# Reading the Interface Between a Minibinder and a DarT Domain

## The target and its site

The target was a DarT domain-containing protein from *Hoylesella timonensis*; the sequence shown may be only one domain of it. DarT enzymes are best known as toxins that attach ADP-ribose to DNA.

Target sequence: MSDNKIKYAFRIVHIDNIPYILENGIVNAAKSTKKDDSYISIGDESLIEVRRNQNIIHTESCIGDYIPFYFGPRTPMLYTIQHGYNGVKKCDATNLVYLVLKISDIIKSGFQGYFTDGHARNICSHTYEIDKLNQLNELVHYENVYRTYWSIREDNSGEYKRLKSAELLIENNIPTTMIAGYVVYDKAAHDKLVSFGIDNEKIIINNNYYF

The site combined charged residues (Asp44, Arg121, Arg153, Lys161, Arg162) with greasy ones (Val50, Met77, Ile123, Ile152) and many exposed backbone groups. The binder was a 94-residue minibinder. It met this surface with helix 1, helix 2 and the loop that follows helix 2.

Starting binder: QIREYTEEEIDREYQRFLDRFMSVAAKEYKRLREKGASEEELNKLKRLHSAMQGGGVDFFKELPLEDQRRALNIKDAEELAEFMLKKFEEYEKR

The predicted pose of the binder on its target:
Amino acid sequence: MSDNKIKYAFRIVHIDNIPYILENGIVNAAKSTKKDDSYISIGDESLIEVRRNQNIIHTESCIGDYIPFYFGPRTPMLYTIQHGYNGVKKCDATNLVYLVLKISDIIKSGFQGYFTDGHARNICSHTYEIDKLNQLNELVHYENVYRTYWSIREDNSGEYKRLKSAELLIENNIPTTMIAGYVVYDKAAHDKLVSFGIDNEKIIINNNYYF
Amino acid sequence: QIREYTEEEIDREYQRFLDRFMSVAAKEYKRLREKGASEEELNKLKRLHSAMQGGGVDFFKELPLEDQRRALNIKDAEELAEFMLKKFEEYEKR
């Protein structure tokens, strides 16, 4: 067992959506009454269509009714988006921003939702109500969500890929003040976030979070 | 009639196919479990479900183009599950 602990939840958005998020927070699309025609969906269009009408495994709750987060970087979804695989529109790393939330802050918020120890549609995954999030590190293991190599070529059973895709699914709209920080690919992305009014100390450049 | 999908058509149809297959495989797993299928048989289907879950490179994309086309043309749920299991077993032996 690794000594490391899962401390963060990650959501990746298109950089041009940051002004909207700064004004409105992280909004659940299923509950939004505010529409911005310029809002850019990343890879989410293809994956949201597939996921939106499916239940979270072992529940009667529909995935599309929640805001998804991952517990680690360099996820299968990010890989697909950066490479434009499977009909997903390609998006370069410089245009992809990680929104970083602290698990401890989420626990204090009393949010409604679920989390999983693997891909939310996979029959092998377990699903927990969010009130068990204080047990996250007993149920979802750091080494799995931070694994560097997870593809079916690394593990042809698909188990690494399932475990890498563990998710936190939040029903509530999330205020901007819950965003603890931002991870970006390069200086250009960093400077763009600063131009939007984000404090420099909240922005981390880390290309290792990307493919 | 068997439709001869182009690579571009396969890409456009893939998310809809994946949605159907994931549901088919999950239903087949529950059916086999209720009927007392062996743990070995159940575990193969679990691995296939994980290999086809979407995101990144799925097992489907490791198939020859001809097999991708055949999979998209199979309308019967049980036939689709059997076809994909056979191809996955071959893949695992590589």
């Amino acid at each position: 067992m690794s000594d490391n602990k899962i401390k963060y939840a990650f959501r990746i958005v298109h950089i041009d959506n940051i002004p909207y998020i700064l004004e409105n927070g992280i909004v659940n699309a299923a509950k939004s009454t505010k529409k911005d025609d310029s809002y850019i969906s990343i890879g989410d269009e293809s994956l949201i269509e597939v996921r939106r009408n499916q239940n979270i495994i072992h529940t009667e709750s529909c995935i599309g009714d929640y805001i998804p987060f991952y517990f680690g970087p360099r996820t299968p979804m990010l890989y697909t988006i950066q490479h434009g695989y499977n009909g997903v529109k390609k998006c370069d790393a410089t245009n992809l921003v990680y929104l970083v939330l602290k698990i401890s802050d989420i626990i204090k918020s009393g949010f409604q939702g679920y989390f999983t120890d693997g891909h939310a549609r996979n029959i092998c995954s377990h699903t927990y109500e969010i009130d068990k999030l204080n047990q996250l590190n007993e149920l979802v293991h750091y080494e799995n969500v931070y694994r560097t190599y997870w593809s079916i070529r690394e593990d042809n059973s698909g188990e690494y890929k399932r475990l890498k895709s563990a998710e936190l699914l939040i029903e509530n709209n999330i205020p901007t003040t819950m965003i603890a920080g931002y991870v970006v690919y390069d200086k250009a992305a960093h400077d763009k976030l600063v131009s939007f009014g984000i404090d420099n100390e909240k922005i981390i450049i880390n290309n290792n979070y990307y493919f | 009639q068997i439709r001869e999908y182009t690579e571009e058509e396969i890409d456009r149809e893939y998310q809809r196919f994946l949605d159907r297959f994931m549901s088919v495989a999950a239903k087949e797993y529950k059916r086999l479990r209720e009927k007392g299928a062996s743990e070995e048989e159940l575990n193969k289907l679990k691995r296939l479900h994980s290999a086809m879950q979407g995101g990144g490179v799925d097992f489907f994309k490791e198939l020859p183009l001809e097999d991708q086309r055949r999979a998209l043309n199979i309308k019967d749920a049980e036939e689709l599950a059997e076809f994909m299991l056979k191809k996955f077993e071959e893949y695992e032996k590589r």

Both the structures and the changes in binding described here were computed with a structure prediction model; nothing was measured in the lab.

## The loop after helix 2

The first mutant carried threonine in place of Gln53 and valine in place of Gly55. Gln53 had packed against the target's His119, Lys161 and Arg162 and hydrogen-bonded to Asn122 and the backbone of Lys161, while its own backbone bonded to His119. Gly55 had offered a backbone hydrogen bond to Lys161. Assuming the binder acquired both edits, the complex was predicted to be much less stable, so the starting design remained the current lead. The model found no reliable placement for either new residue. Threonine is shorter than glutamine and lacks its amide, which may have cost the contacts at 53.

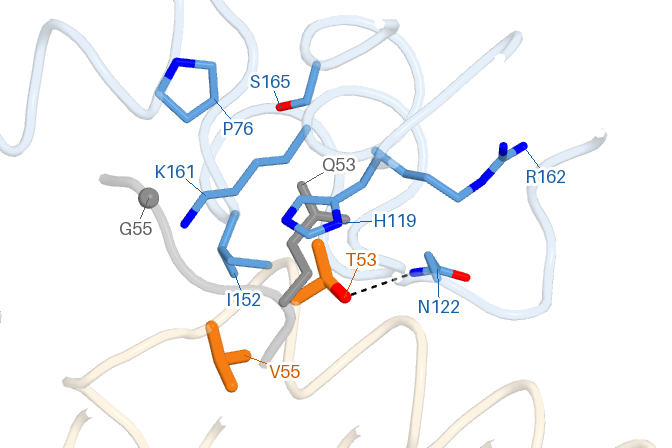
Threonine in place of Gln53 and valine in place of Gly55, with the old side chains in gray, the new ones in orange and target residues including His119, Asn122 and Lys161 in blue. Throughout, dashed lines are the polar contacts of just the one model drawn; the text follows the consensus of the predictions, so the two can differ.

The next mutant put leucine at the same Gln53, glutamate in place of Asp19 and aspartate in place of Glu62. On helix 1, Asp19 had packed on Val50, hydrogen-bonded to Gln54 and formed a salt bridge with Arg121; Glu62, in the loop, had paired with Arg153. Binding was evaluated for the three edits together, which were predicted to hurt it badly, and the lead was unchanged. Again no trustworthy contacts emerged. Leucine cannot hydrogen-bond through its side chain, a likely handicap at 53, though the edits were not separated.

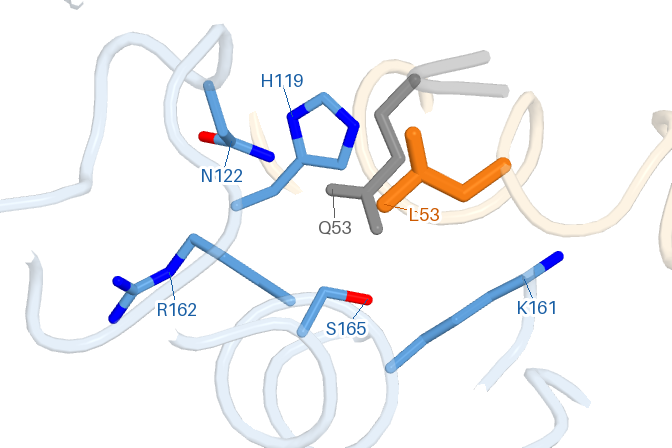
Leucine in place of Gln53, near the target's His119, Asn122, Lys161, Arg162 and Ser165.

## Helix 1 and the loop's far end

Another mutant changed positions 19 and 62 differently: asparagine in place of Asp19 and tyrosine in place of Glu62. Both old residues were acidic and sat beside target arginines. This variant was built from the current lead and, toward the target, was predicted to be the stronger binder by a clear margin. Both edits were carried forward. Asn19 made only slight contact with Val50, Gln54 and Arg121, while Tyr62 packed against Ile152 and Arg153. The aromatic ring probably suited that partly greasy patch, but the pair was tested only together.

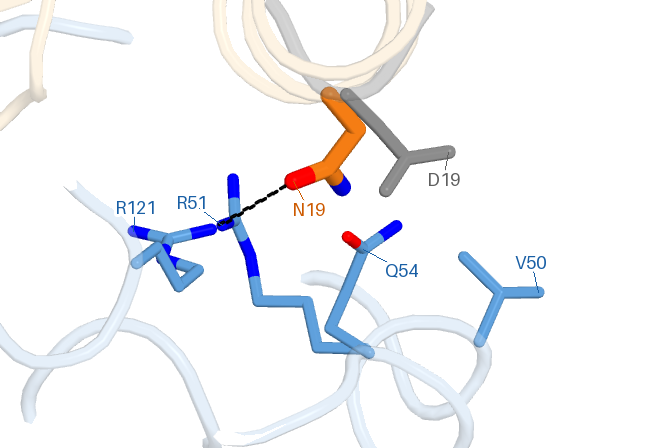
Asparagine in place of Asp19, near the target's Val50, Gln54 and Arg121.

From this lead, a mutant took glutamine in place of Asp11, glutamine in place of His49 and proline in place of Gly54. Asp11 had shared a backbone-to-backbone hydrogen bond with Gly87. On helix 2, His49 had packed on Asn122 and Ile123 and bonded to the backbone of Ile123. Gly54 had only grazed His119 and Lys161. Assuming the binder acquired all three, the complex was predicted to be far more stable, and they joined the lead. Gln49 kept the packing and now hydrogen-bonded to the backbones of both Arg121 and Ile123; Gln11 and Pro54 made only light contact. The polar amide at 49 plausibly helped, but the credit cannot be divided.

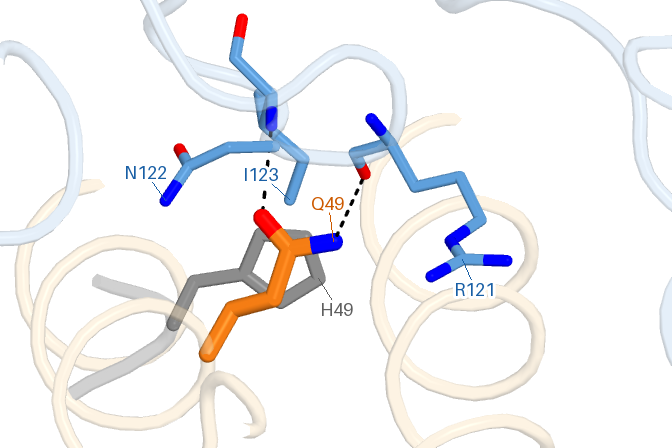
Glutamine in place of His49, near the target's Arg121, Asn122 and Ile123.

## Helix 2 and its junction with the loop

Here glutamine replaced Ala51 and histidine replaced Gln53. Ala51 had lightly touched Lys161. In the current lead, Gln53 packed on His119 and Lys161, and its side chain hydrogen-bonded to Ser165 and the backbone of Lys161. Binding was evaluated for this pair of edits, which was predicted to hurt it severely; the lead stood. His53 still packed on His119 and Lys161, and added Pro76, but its hydrogen bonds were gone. The ring probably could not stand in for glutamine's amide.

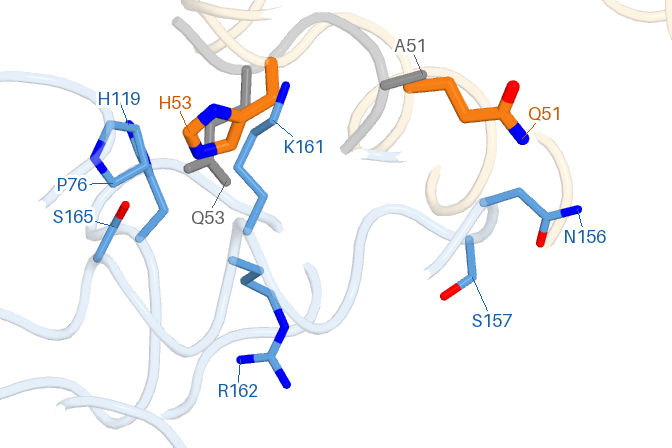
Histidine in place of Gln53 and glutamine in place of Ala51, near the target's Pro76, His119, Lys161 and Ser165.

The following mutant carried phenylalanine in place of Leu18, which had brushed Asn86, and methionine in place of Ala51. Built from the current lead, it was predicted to be neither stronger nor weaker toward the target, and the lead was kept. Phe18 packed on Asn86 and Met51 on Ile152, while Val57 lost its backbone hydrogen bond to Lys161. The added greasy contact may simply have offset that loss.

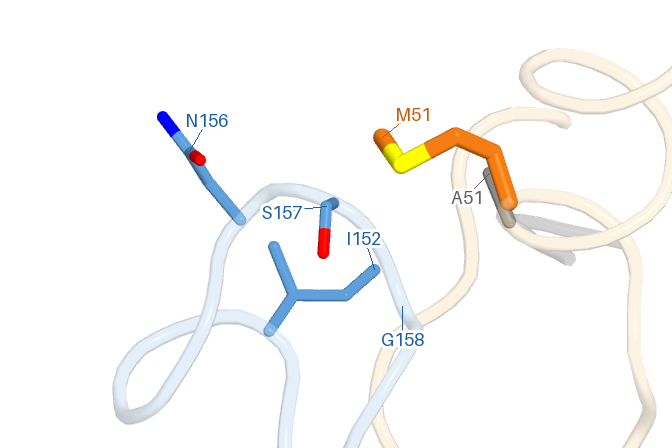
Methionine in place of Ala51, near the target's Ile152, Asn156, Ser157 and Gly158.

## The face of helix 1

Three helix 1 edits came next: aspartate in place of Gln11, glycine in place of Gln15 and aspartate in place of Asn19. Gln11 had lightly touched Asn86 and Gly87. Gln15 had packed on Asn86 and Val88 and hydrogen-bonded to Asn86. Asn19 by now packed on Val50, bonded to Arg121 and made a backbone hydrogen bond to Gln54. Assuming the binder acquired all three, the complex was predicted to be less stable, and the lead stayed put. Asp19 formed a salt bridge with Arg121, but Gly15 barely touched Leu47 and Asn86. Glycine has no side chain to replace what Gln15 gave, a likely part of the cost.

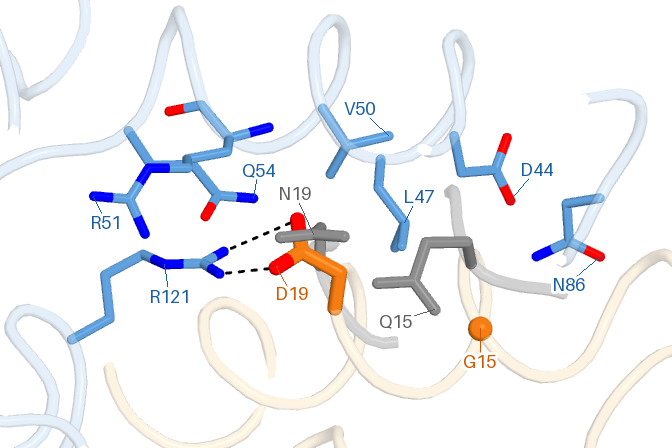
Aspartate in place of Asn19 and glycine in place of Gln15, near the target's Asp44, Val50, Asn86 and Arg121.

Proline in place of Gln11 was then combined with lysine in place of Arg20, which had lightly touched Val50 and Gln54. Binding was evaluated for both edits, which were predicted to hurt it greatly; neither was kept. Neither new residue held a steady contact, and Asn19 lost its bond to Arg121. Proline tends to disrupt helices, which may explain much of this.

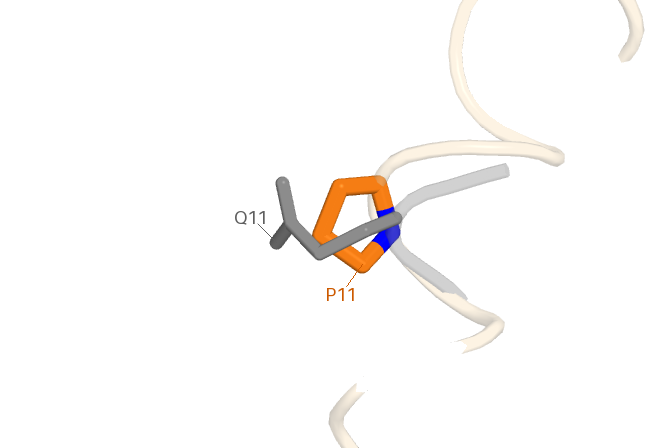
Proline in place of Gln11, with the old binder laid onto the new pose and no target residue close enough to be drawn.

Two amide swaps followed: glutamine in place of Asn19 and asparagine in place of Gln53. The variant was built from the current lead and was predicted to be much the weaker binder toward the target, so the lead held. Gln19 packed on Leu47 and Val50 but lost Arg121. Asn53 hydrogen-bonded to Asn122 and the backbone of Gly158, yet lost His119 and Ser165. Side-chain length, as well as polarity, seems to have mattered at one or both positions.

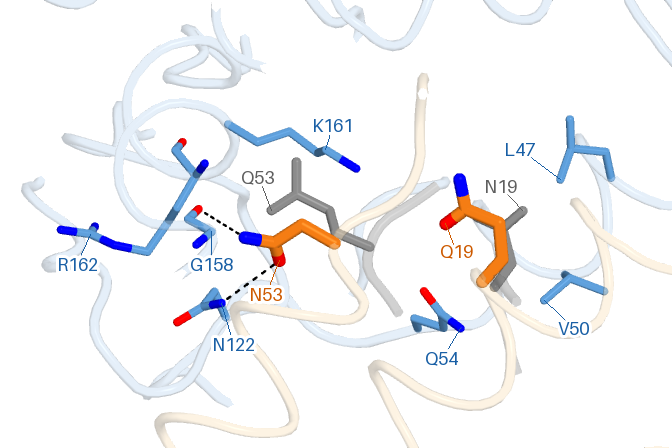
Asparagine in place of Gln53 and glutamine in place of Asn19, near the target's Val50, Gln54, Asn122 and Lys161.

The next mutant placed lysine at Asn19, phenylalanine in place of Ala26 and glutamine in place of Val57. Ala26 had grazed Ile57 and Ile123; Val57, in the loop, had packed on Ile152 and made a backbone hydrogen bond to Lys161. Assuming the binder acquired these edits, the complex was predicted to be far less stable, and the lead did not change. No dependable contacts were modelled. Lysine's positive charge was probably unwelcome near Arg121.

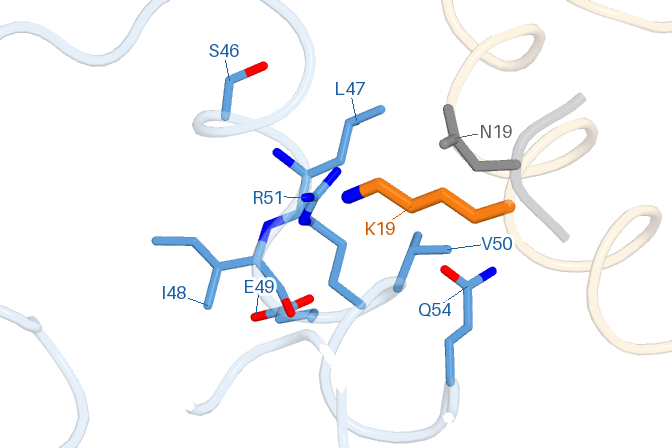
Lysine in place of Asn19, laid onto the earlier design's pose near the target's Leu47, Val50 and Gln54.

## The glycine turn and its neighbors

Leucine in place of Gln53 was tried again, now with tyrosine in place of Gly56, whose backbone had hydrogen-bonded to Thr80. Binding was evaluated for the pair, which was predicted to hurt it strongly, leaving the lead intact. Leu53 packed on His119, Lys161 and Arg162, and Tyr56 on Tyr79, Trp150 and Ser151. However, Gly55 and Val57 lost their backbone bonds to Lys161. The bulk of tyrosine may have disturbed this tight stretch.

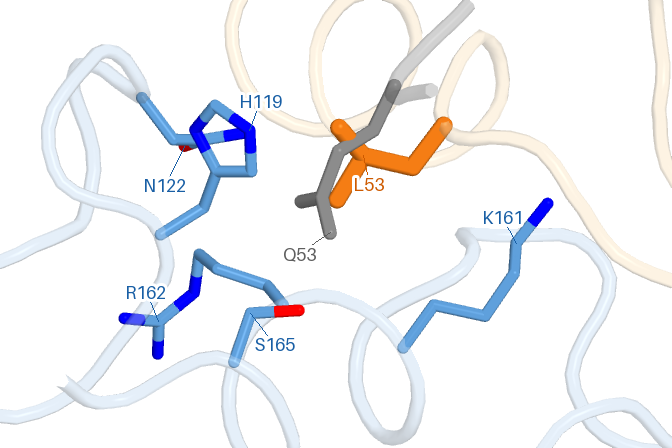
Leucine in place of Gln53, near the target's His119, Asn122, Lys161 and Ser165.

Another mutant had valine in place of Arg16, lysine in place of Met22 and tyrosine in place of Val57. On helix 1, Arg16 had packed on Val50, and Met22 on His119, Arg121 and Asn122. Built from the current lead, this variant was predicted to be a far weaker binder toward the target and was set aside. Its contacts could not be placed with confidence. Lysine at 22 would bring positive charge near Arg121, a plausible penalty.

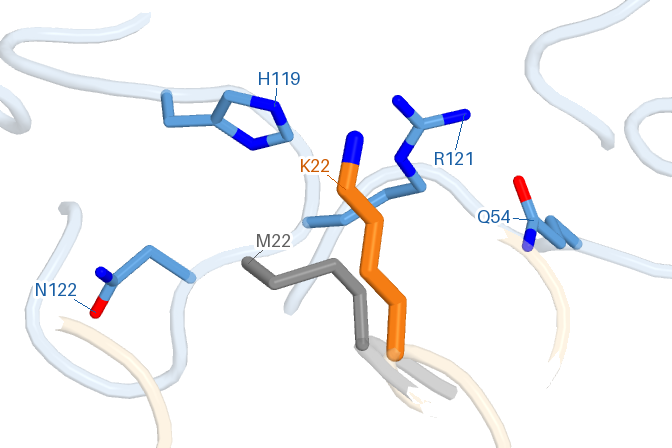
Lysine in place of Met22, laid onto the earlier design's pose near the target's Gln54, His119, Arg121 and Asn122.

## The start and middle of helix 2

Alanine then replaced Lys46, which had packed on Ile123 and Cys124, and arginine replaced Lys61, a loop residue hydrogen-bonded to Asn86. Assuming the binder acquired both edits, the complex was predicted to be more stable, by a clear but not large step, and both were carried forward. Ala46 only grazed Cys124, and Arg61 kept the bond to Asn86. On helix 1, Gln15 now packed on Asp44 and Asn19 hydrogen-bonded to it. The contacts do not show how the edits led to these distant gains.

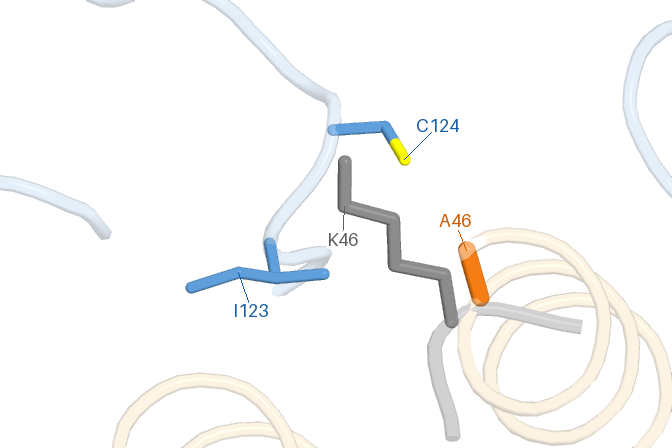
Alanine in place of Lys46, near the target's Ile123 and Cys124.

A further mutant carried asparagine in place of Gln49, tryptophan in place of Ser50 and histidine in place of Gln53. Ser50 had hydrogen-bonded to Asn122 and packed on Gly158. Binding was evaluated for the trio, which was predicted to hurt it heavily, and the lead remained. No new contact could be trusted. Tryptophan is much larger than serine and may not have fitted there.

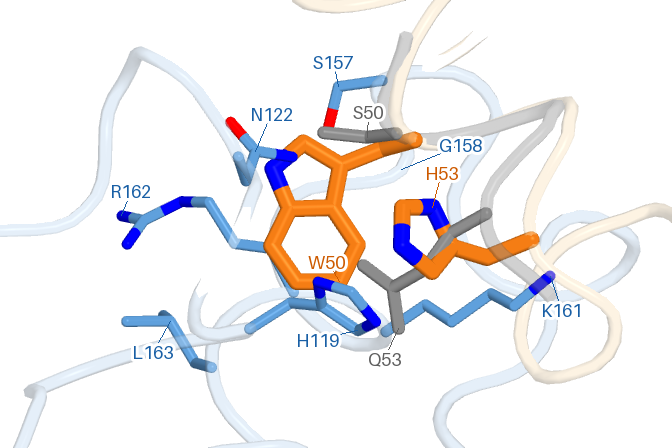
Tryptophan in place of Ser50 and histidine in place of Gln53, laid onto the earlier design's pose near the target's Asn122, Gly158 and Lys161.

## Across both helices and the loop

The next set was histidine in place of Tyr29, which had packed on Ile123 from helix 1, leucine in place of Gln49 and asparagine in place of Gly55. The variant was built from the current lead and was predicted to be by far the weaker binder toward the target; the lead was retained. His29 and Leu49 both packed on Ile123, and Asn55 reached Pro76 and Met77. Yet Leu49 could not make Gln49's hydrogen bonds to the target backbone, a probable part of the loss.

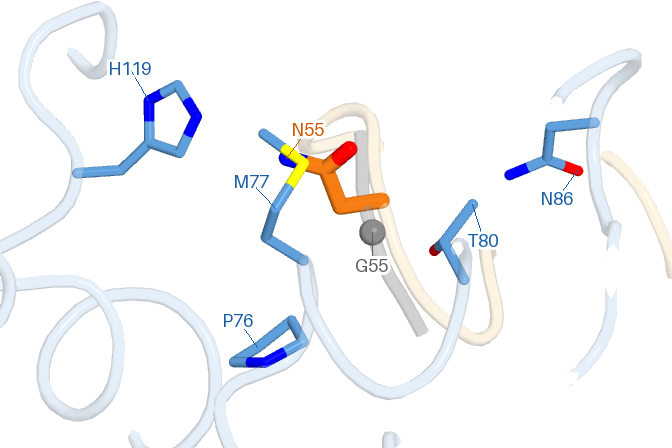
Asparagine in place of Gly55, near the target's Pro76, Met77, Thr80 and His119.

Histidine in place of Tyr14 and phenylalanine in place of Pro54 were also tried together. Tyr14 had packed on Asn86 from helix 1, while Pro54 had made only light contacts. Assuming the binder acquired both, the complex was predicted to be much less stable, and neither was adopted. His14 barely met Tyr85, Phe54 packed on Met77, and Gln15 lost its contacts with Asp44 and its bond to Asn86. Histidine's smaller ring may have been a poor substitute for tyrosine, but Phe54 could be equally responsible.

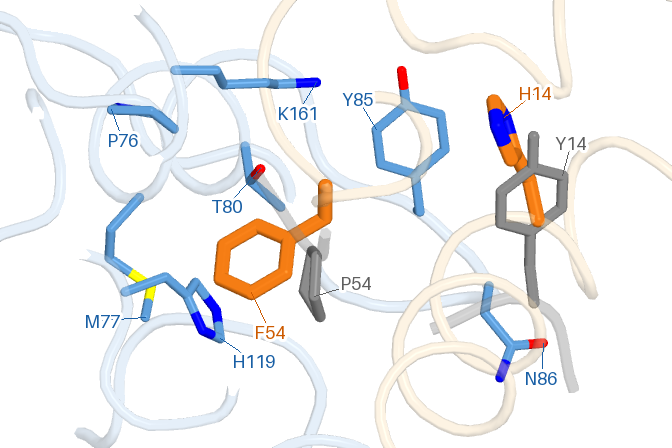
Phenylalanine in place of Pro54 and histidine in place of Tyr14, near the target's Met77, Tyr85, Asn86 and His119.

## The finished interface

The best design was therefore the lead that gained Ala46 and Arg61. It also carried Gln11, Asn19, Gln49, Pro54 and Tyr62, and was predicted to bind far better than the starting binder.

Final binder: QIREYTEEEIQREYQRFLNRFMSVAAKEYKRLREKGASEEELNKLARLQSAMQPGGVDFFRYLPLEDQRRALNIKDAEELAEFMLKKFEEYEKR

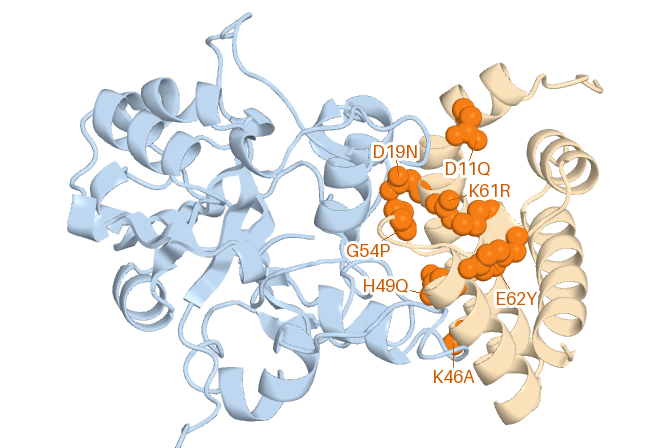
The whole final complex, with the target in pale blue, the binder in pale orange and the side chains that differ from the start as orange spheres.

## What this target wants from a binder

The predictions favor a polar loop anchor at 53. Gln53 reached His119, Lys161 and Ser165, and every mutant with threonine, leucine, histidine or asparagine there fared much worse, though always alongside other edits. Gln49 was similarly favored for bonding to the backbones of Arg121 and Ile123.

On helix 1, the predictions favor keeping Tyr14 and Gln15 near Asn86, a medium-sized amide at 19 between Val50 and Arg121, and uncharged Met22 near Arg121. Lysine at 19 or 22 looks risky, as does proline at 11.

In the loop, small Gly55 and Gly56 and greasy Val57 are the safer choices, since every mutant that replaced one of them lost ground. Tyr62 suits the patch around Ile152, and Ser50 is best kept small. Because the edits were always combined, these are preferences to test one at a time, not settled rules.